Interviewer: The starting design is a 94-residue minibinder against the damage-inducible protein DinB from Cyclobacteriaceae.

Target: MGSSDLKAQTYFFDQFPDVWKRSMSNSRELAEAMPANLYDYKPTPEAMSFGDQILHIASNISYLTATINGERKSFFEKEDSQSLDKDSIIEILDAANNYVLELIKETEKSQLDEEIVFANENMTKENIFYLLRGHQTHHRGQCLVYLRLNGIKAPGYVGW

Starting design: DDDDDDDDDDELTEEERELLKQLLSFWDAYYNGDDDEDGEEIEALLEMAMEIMQAMMDVIEERANNEEISSVFRELLETLADMIEELERRLRKH

Modelled complex:
Amino acid sequence: MGSSDLKAQTYFFDQFPDVWKRSMSNSRELAEAMPANLYDYKPTPEAMSFGDQILHIASNISYLTATINGERKSFFEKEDSQSLDKDSIIEILDAANNYVLELIKETEKSQLDEEIVFANENMTKENIFYLLRGHQTHHRGQCLVYLRLNGIKAPGYVGW
Amino acid sequence: DDDDDDDDDDELTEEERELLKQLLSFWDAYYNGDDDEDGEEIEALLEMAMEIMQAMMDVIEERANNEEISSVFRELLETLADMIEELERRLRKH
């Protein structure tokens, strides 16, 4: 029989929790590296501010995890986002990332193969966890650009 | 100020700064565009991404001895490559 599902589930349990922890740490390091007075920085007038880029990671986590457990978890109110300071934004990022880590730890082997509909495609819950990592990587990359445009060096990249 | 000071190697050149702004503009068009699945628009995005990718590869090569700068562009290049692959997939649907 196909052992492909078994191999994927082994990766999820054996490796992915550490992959996610590194992803969390990388994002937090970038958020810490940006000085508080630059959280309102926009590289162009149309762009999101740096703070909004970090909050967008949390919003994406809210969106994707709702597809996993059927419950929308909110980490901040959008109406309040412009009044949040650096420390609050980092707390929100931490809360969102830790929520994903909790979901990873709570996931049973039989649950990974559960199908859901995402973007008009049938996917597994396992696929959604990997989308979470991919989305954070992309938005972390955007935050990295904000840092470099302001001459701020971040810790070295750690792929895995 | 025509000093070739190695202490300033970690600063982005004006061209590198403009390249990063172009990348952000591309990301905005890619994620938040209000246009759906027009083959000409997908081709335009793909052409923009390919030009940015080539420029980023040039920076990585020129900055090979500066890990701080080249590693940033390598990370961004990997993300861009994923988006190019997805744009090519979308274009084949047309």

How does it sit?

Designer: Its second and fourth helices lie along the target helix running from His138 to Leu149. Binder residues Leu20, Leu24, Trp27 and Leu76 gather around the target's Val145, with polar contacts toward the edges. Every structure and binding effect described here is computed, not measured.

Interviewer: What happens with Glu68→Met and Met83→Gln in the binder?

Designer: Predicted binding is weaker. On the binder's fourth helix, Glu68 lies against target Lys153, and Met83 against target His138. The mutant has no reliable placement, so either the lost charge or the lost nonpolar surface could be responsible.

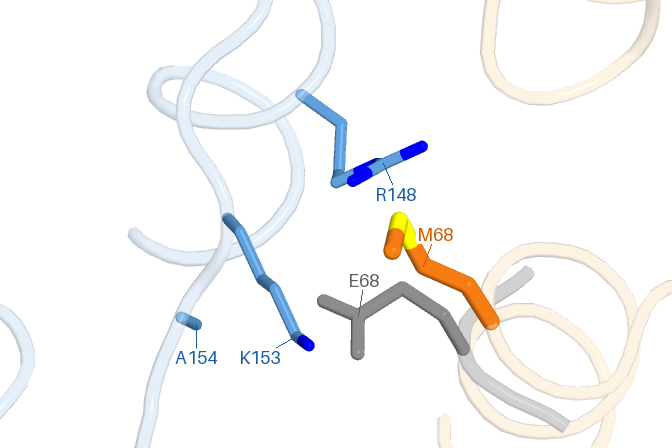
Glu68→Met beside target Arg148, Lys153 and Ala154, with the old side chain gray, the new one orange and target residues blue. The close-ups each come from a single predicted structure, whose polar contacts are dashed; the text goes by what most predictions agree on, which may be fewer bonds.

Interviewer: And Tyr31→Phe with Leu76→Ala?

Designer: The pair is predicted to be harmful. Phenylalanine cannot make Tyr31's hydrogen bond to target His138, and alanine may leave a gap where Leu76 meets target Gly141 and Val145. The new pose is too uncertain to test either idea.

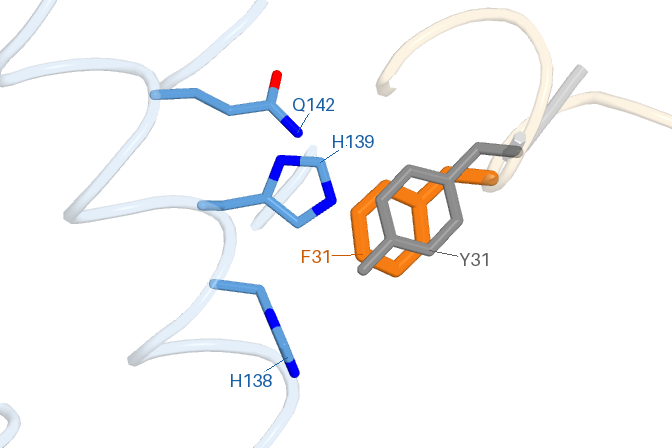
Tyr31→Phe with target His138, His139 and Gln142.

Interviewer: Suppose the replacements are Leu24→Arg and Tyr31→Arg.

Designer: Predicted affinity falls sharply. Leu24, on the second helix, nestles among target Pro43, Gln142, Val145 and Tyr146. Burying a charge there is probably costly, but the partner of His138 changes too, and no dependable pose emerges.

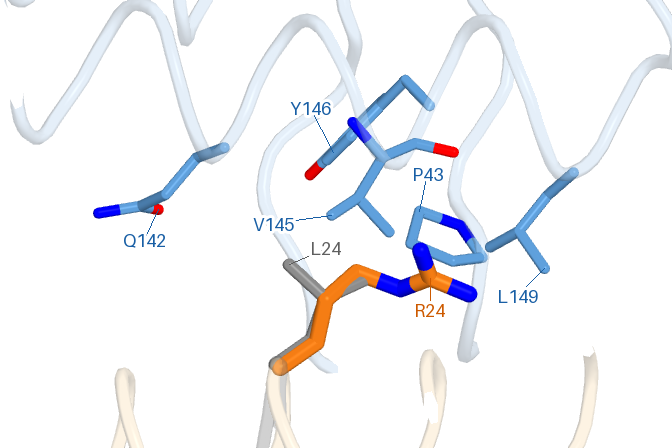
Leu24→Arg, with the mutant laid onto the earlier design's pose, near target Pro43, Gln142, Val145, Tyr146 and Leu149.

Interviewer: What about Leu24→Tyr with Glu51→Gln?

Designer: This mutant ranks lower. Glu51, on the third helix, has no lasting target contact, which casts suspicion on fitting a rigid ring into Leu24's space. With the placement uncertain, that remains a guess.

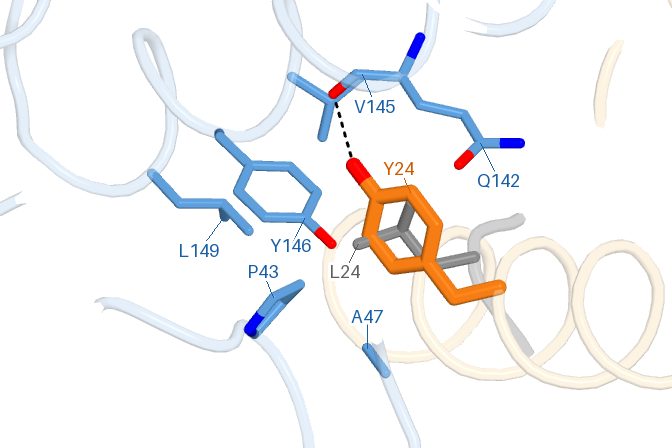
Leu24→Tyr among target Pro43, Ala47, Gln142, Val145, Tyr146 and Leu149.

Interviewer: How do Asp10→Pro and Arg17→Gln fare?

Designer: They are predicted to be harmless, with no real gain, so the starting design remains the running best. Pro10 still touches target Lys153 without the salt bridge, and Gln17 touches target Leu149 without the hydrogen bond to its backbone. Those two bonds appear dispensable here.

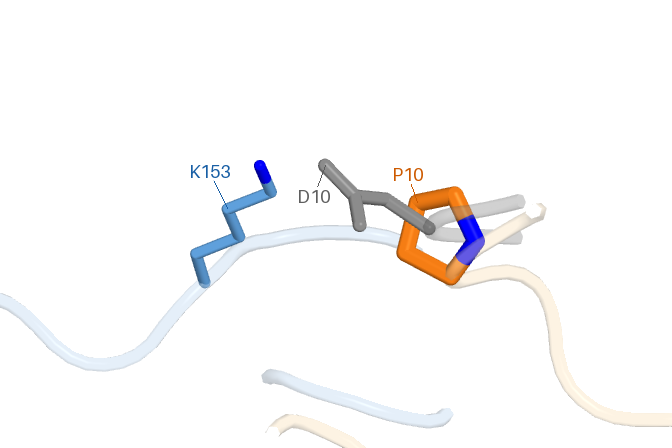
Asp10→Pro beside target Lys153.

Interviewer: Take Glu68→Gln with Val72→Thr.

Designer: Predicted binding is stronger, and this becomes the running best. Where Glu68 rests against target Lys153, Gln68 hydrogen-bonds to the backbone of target Ala154. Thr72, similar in shape to valine, keeps the contacts with target Leu144 and Arg148. The amide's new bond may explain the gain, though the replacements come together.

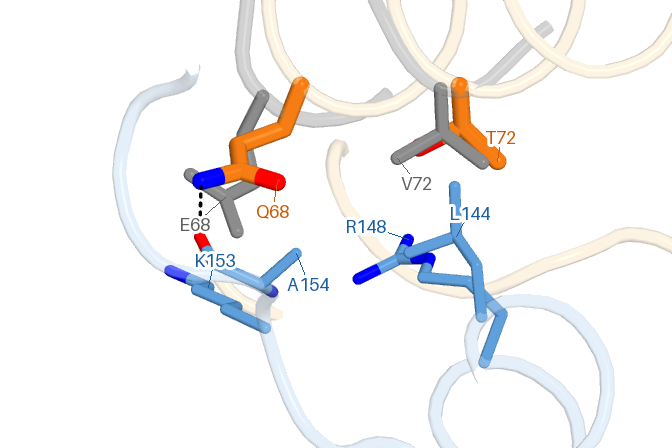
Val72→Thr and Glu68→Gln with target Leu144, Arg148, Lys153 and Ala154.

Interviewer: On that design, what do Leu20→Val and Arg89→Leu do?

Designer: The mutant is predicted to bind much more weakly. Valine may be too short to span target Val145 and Leu149 as Leu20 does, and leucine cannot form Arg89's salt bridge with target Glu121. No trustworthy pose shows which matters more.

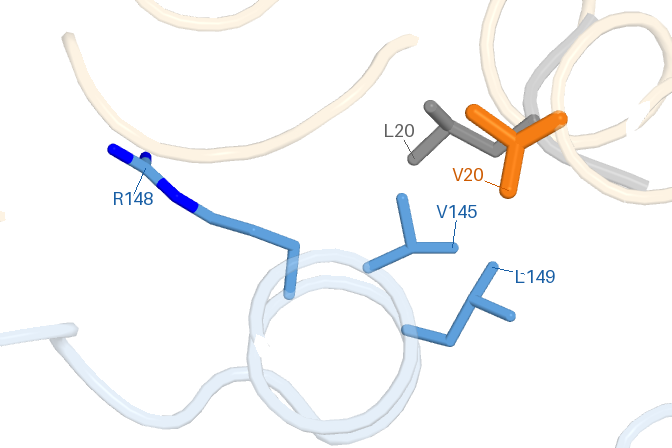
Leu20→Val near target Val145, Arg148 and Leu149.

Interviewer: And Leu12→Tyr alone?

Designer: Predicted affinity falls. Leu12, in the loop before the second helix, touches target Arg148 and Leu149, while tyrosine keeps only Arg148. Binder Asp10 also loses its backbone hydrogen bond to Arg148 and its packing against Lys153, suggesting that the ring disturbs this stretch.

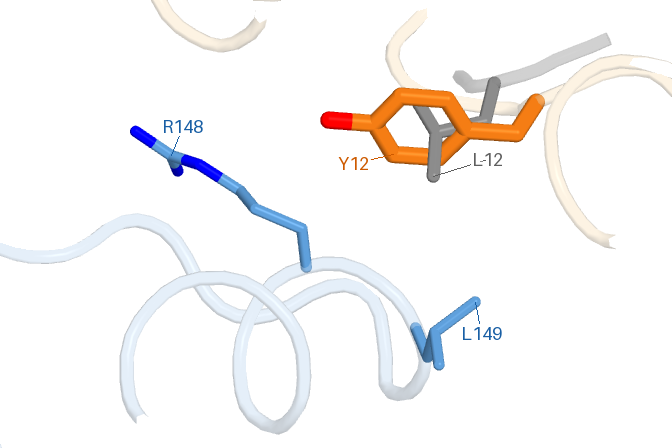
Leu12→Tyr beside target Arg148 and Leu149.

Interviewer: What comes of Tyr31→Asp with Thr79→Val?

Designer: It ranks higher and takes over as the running best. In the preceding best, Tyr31 only grazes target Gln142, whereas Asp31 hydrogen-bonds to target His138. Val79 has less contact with His138 than threonine does, and binder Trp27 now leans on that histidine. A short hydrogen-bond acceptor may suit the spot, though neither replacement is isolated.

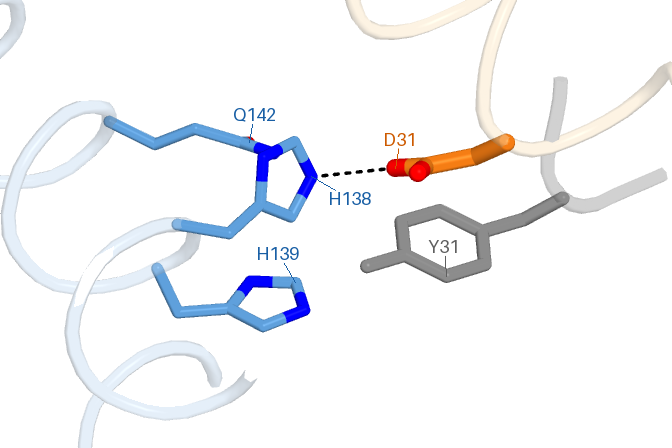
Tyr31→Asp with target His138, His139 and Gln142.

Interviewer: How about Ile69→Asp and Thr72→Trp?

Designer: Together they are predicted to be harmful. Position 69 loses its faint contact with target Arg148, and Trp72 keeps Arg148 but leaves Leu144. Binder Asp10 and Gln68 lose interactions with target Lys153, despite gains at Leu12 and Arg89. Tryptophan may be too bulky where valine and threonine fit.

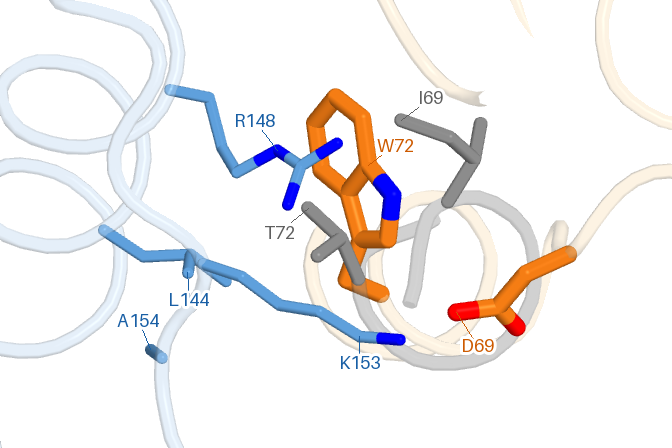
Thr72→Trp and Ile69→Asp near target Leu144, Arg148, Lys153 and Ala154.

Interviewer: And Leu24→Met with Asp82→Glu?

Designer: This mutant is predicted to bind more tightly, so both replacements carry forward. In the running best, Leu24 touches target Pro43 and Val145. Methionine adds Gln142, although binder Asp10 slips off Lys153. Position 82 makes no steady target contact either way, so a flexible, uncharged chain at 24 is the likelier cause.

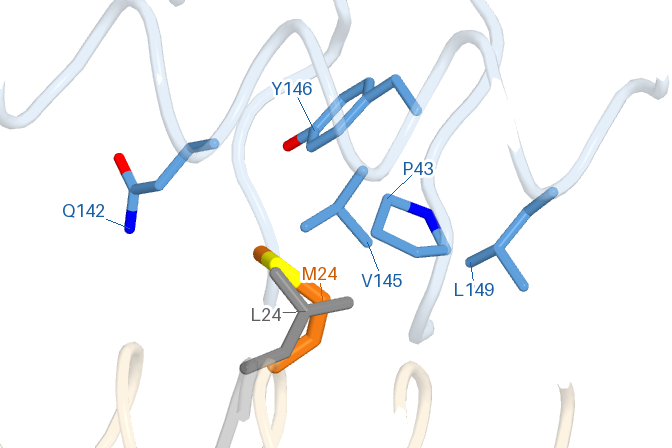
Leu24→Met among target Pro43, Gln142, Val145, Tyr146 and Leu149.

Interviewer: What does Asp28→Ile do?

Designer: Predicted affinity rises, giving a new running best. Asp28, on the second helix, only brushes target Glu46, while isoleucine settles against both Glu46 and Ala47. It probably helps by adding nonpolar contact and removing a negative charge beside another.

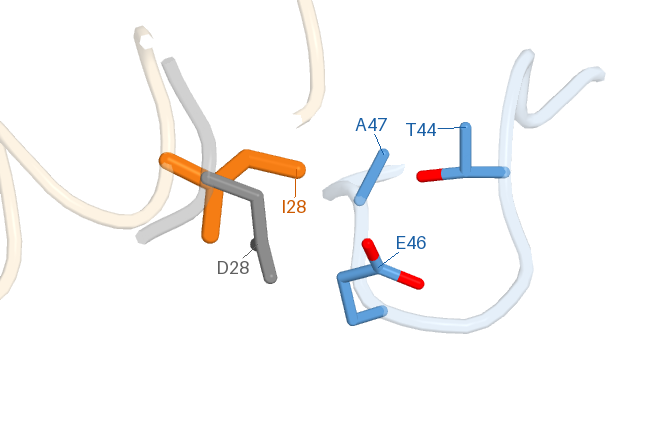
Asp28→Ile beside target Thr44, Glu46 and Ala47.

Interviewer: Consider Leu12→Ala with Leu23→Tyr.

Designer: Predicted binding is much weaker. Ala12 loses target Arg148, while Tyr23 turns a glancing contact with target Val145 into a fuller one. Elsewhere, binder Asp31 loses its bond to His138 and Thr72 leaves Leu144. Either replacement might unsettle the fit.

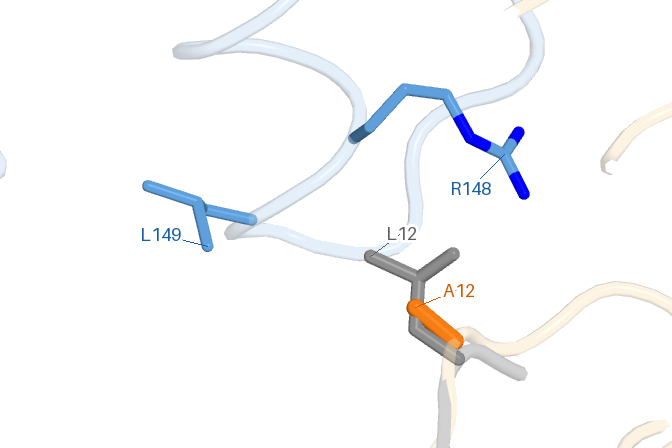
Leu12→Ala near target Arg148 and Leu149.

Interviewer: What about Leu20→Tyr and Tyr30→Gln?

Designer: That mutant ranks far lower. Tyr20 adds target Arg148 to Val145 and Leu149, but Gln30 gives up the tyrosine's contact with His138. Binder Arg17 loses Leu149 and Met24 loses Gln142, while Leu12 and Trp27 gain contacts. The ring at 20 may displace its neighbours, though position 30 could share the blame.

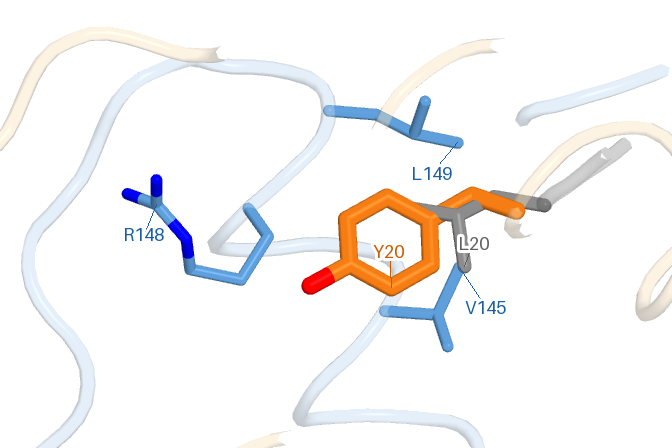
Leu20→Tyr with target Val145, Arg148 and Leu149.

Interviewer: And Asp1→His with Trp27→Phe?

Designer: It is predicted to bind more weakly. Position 1 has no stable target contact in either form. Trp27 covers target His138, Gly141 and Gln142 and hydrogen-bonds to His138, while phenylalanine keeps only Gln142. The loss probably reflects a smaller ring with no hydrogen-bond donor.

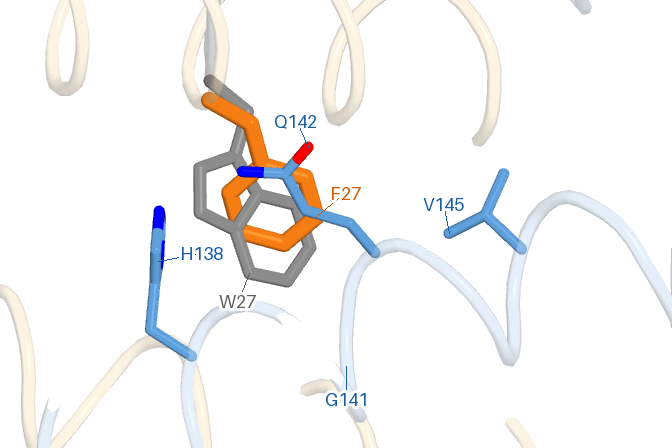
Trp27→Phe near target His138, Gly141, Gln142 and Val145.

Interviewer: How does Leu20→Phe fare by itself?

Designer: Predicted affinity falls steeply. Like tyrosine, it keeps target Val145 and Leu149 and adds Arg148. Binder Leu12, Met24 and Trp27 pick up contacts, but Met24 loses Gln142 and Val145, and Trp27 loses its bond to His138. Extra bulk here seems to shift the second helix's fit.

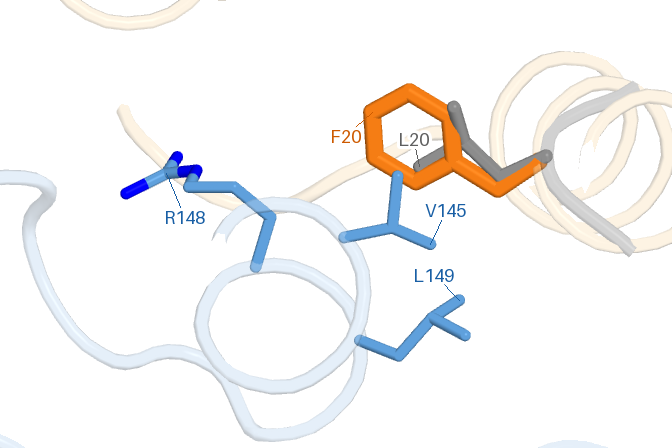
Leu20→Phe with target Val145, Arg148 and Leu149.

Interviewer: Which design is best overall?

Designer: The one combining Leu24→Met, Asp28→Ile, Tyr31→Asp, Glu68→Gln, Val72→Thr, Thr79→Val and Asp82→Glu. It ranks far higher than the start, and its interface is predicted with confidence.

Final design: DDDDDDDDDDELTEEERELLKQLMSFWIAYDNGDDDEDGEEIEALLEMAMEIMQAMMDVIEERANNEQISSTFRELLEVLAEMIEELERRLRKH

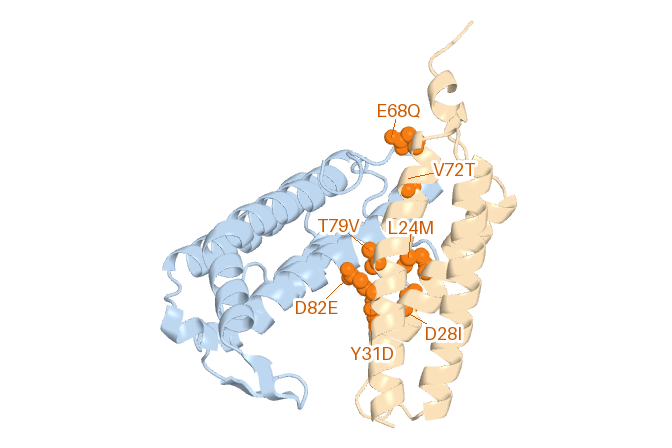
The whole final complex, with the target pale blue, the binder pale orange and side chains that differ from the start as orange spheres.

Interviewer: So what does this target want from a binder?

Designer: The predictions favor a snug nonpolar centre around target Val145, made of binder Leu20, Met24 and Leu76. Beside it, they favor Trp27 and Asp31 hydrogen-bonding to target His138, nonpolar Ile28 against target Glu46 and Ala47, and Leu12 against target Arg148. On the fourth helix, they favor an amide at 68 for the backbone of target Ala154 and a compact side chain at 72. Binder Glu75 and Arg89 keep salt bridges to target Arg140 and Glu121, though their individual worth is unknown.

The clearest things to avoid are phenylalanine at 20 and tyrosine at 12. Paired replacements also argue, less directly, against valine or tyrosine at 20, arginine or tyrosine at 24, a smaller ring at 27 and tryptophan at 72.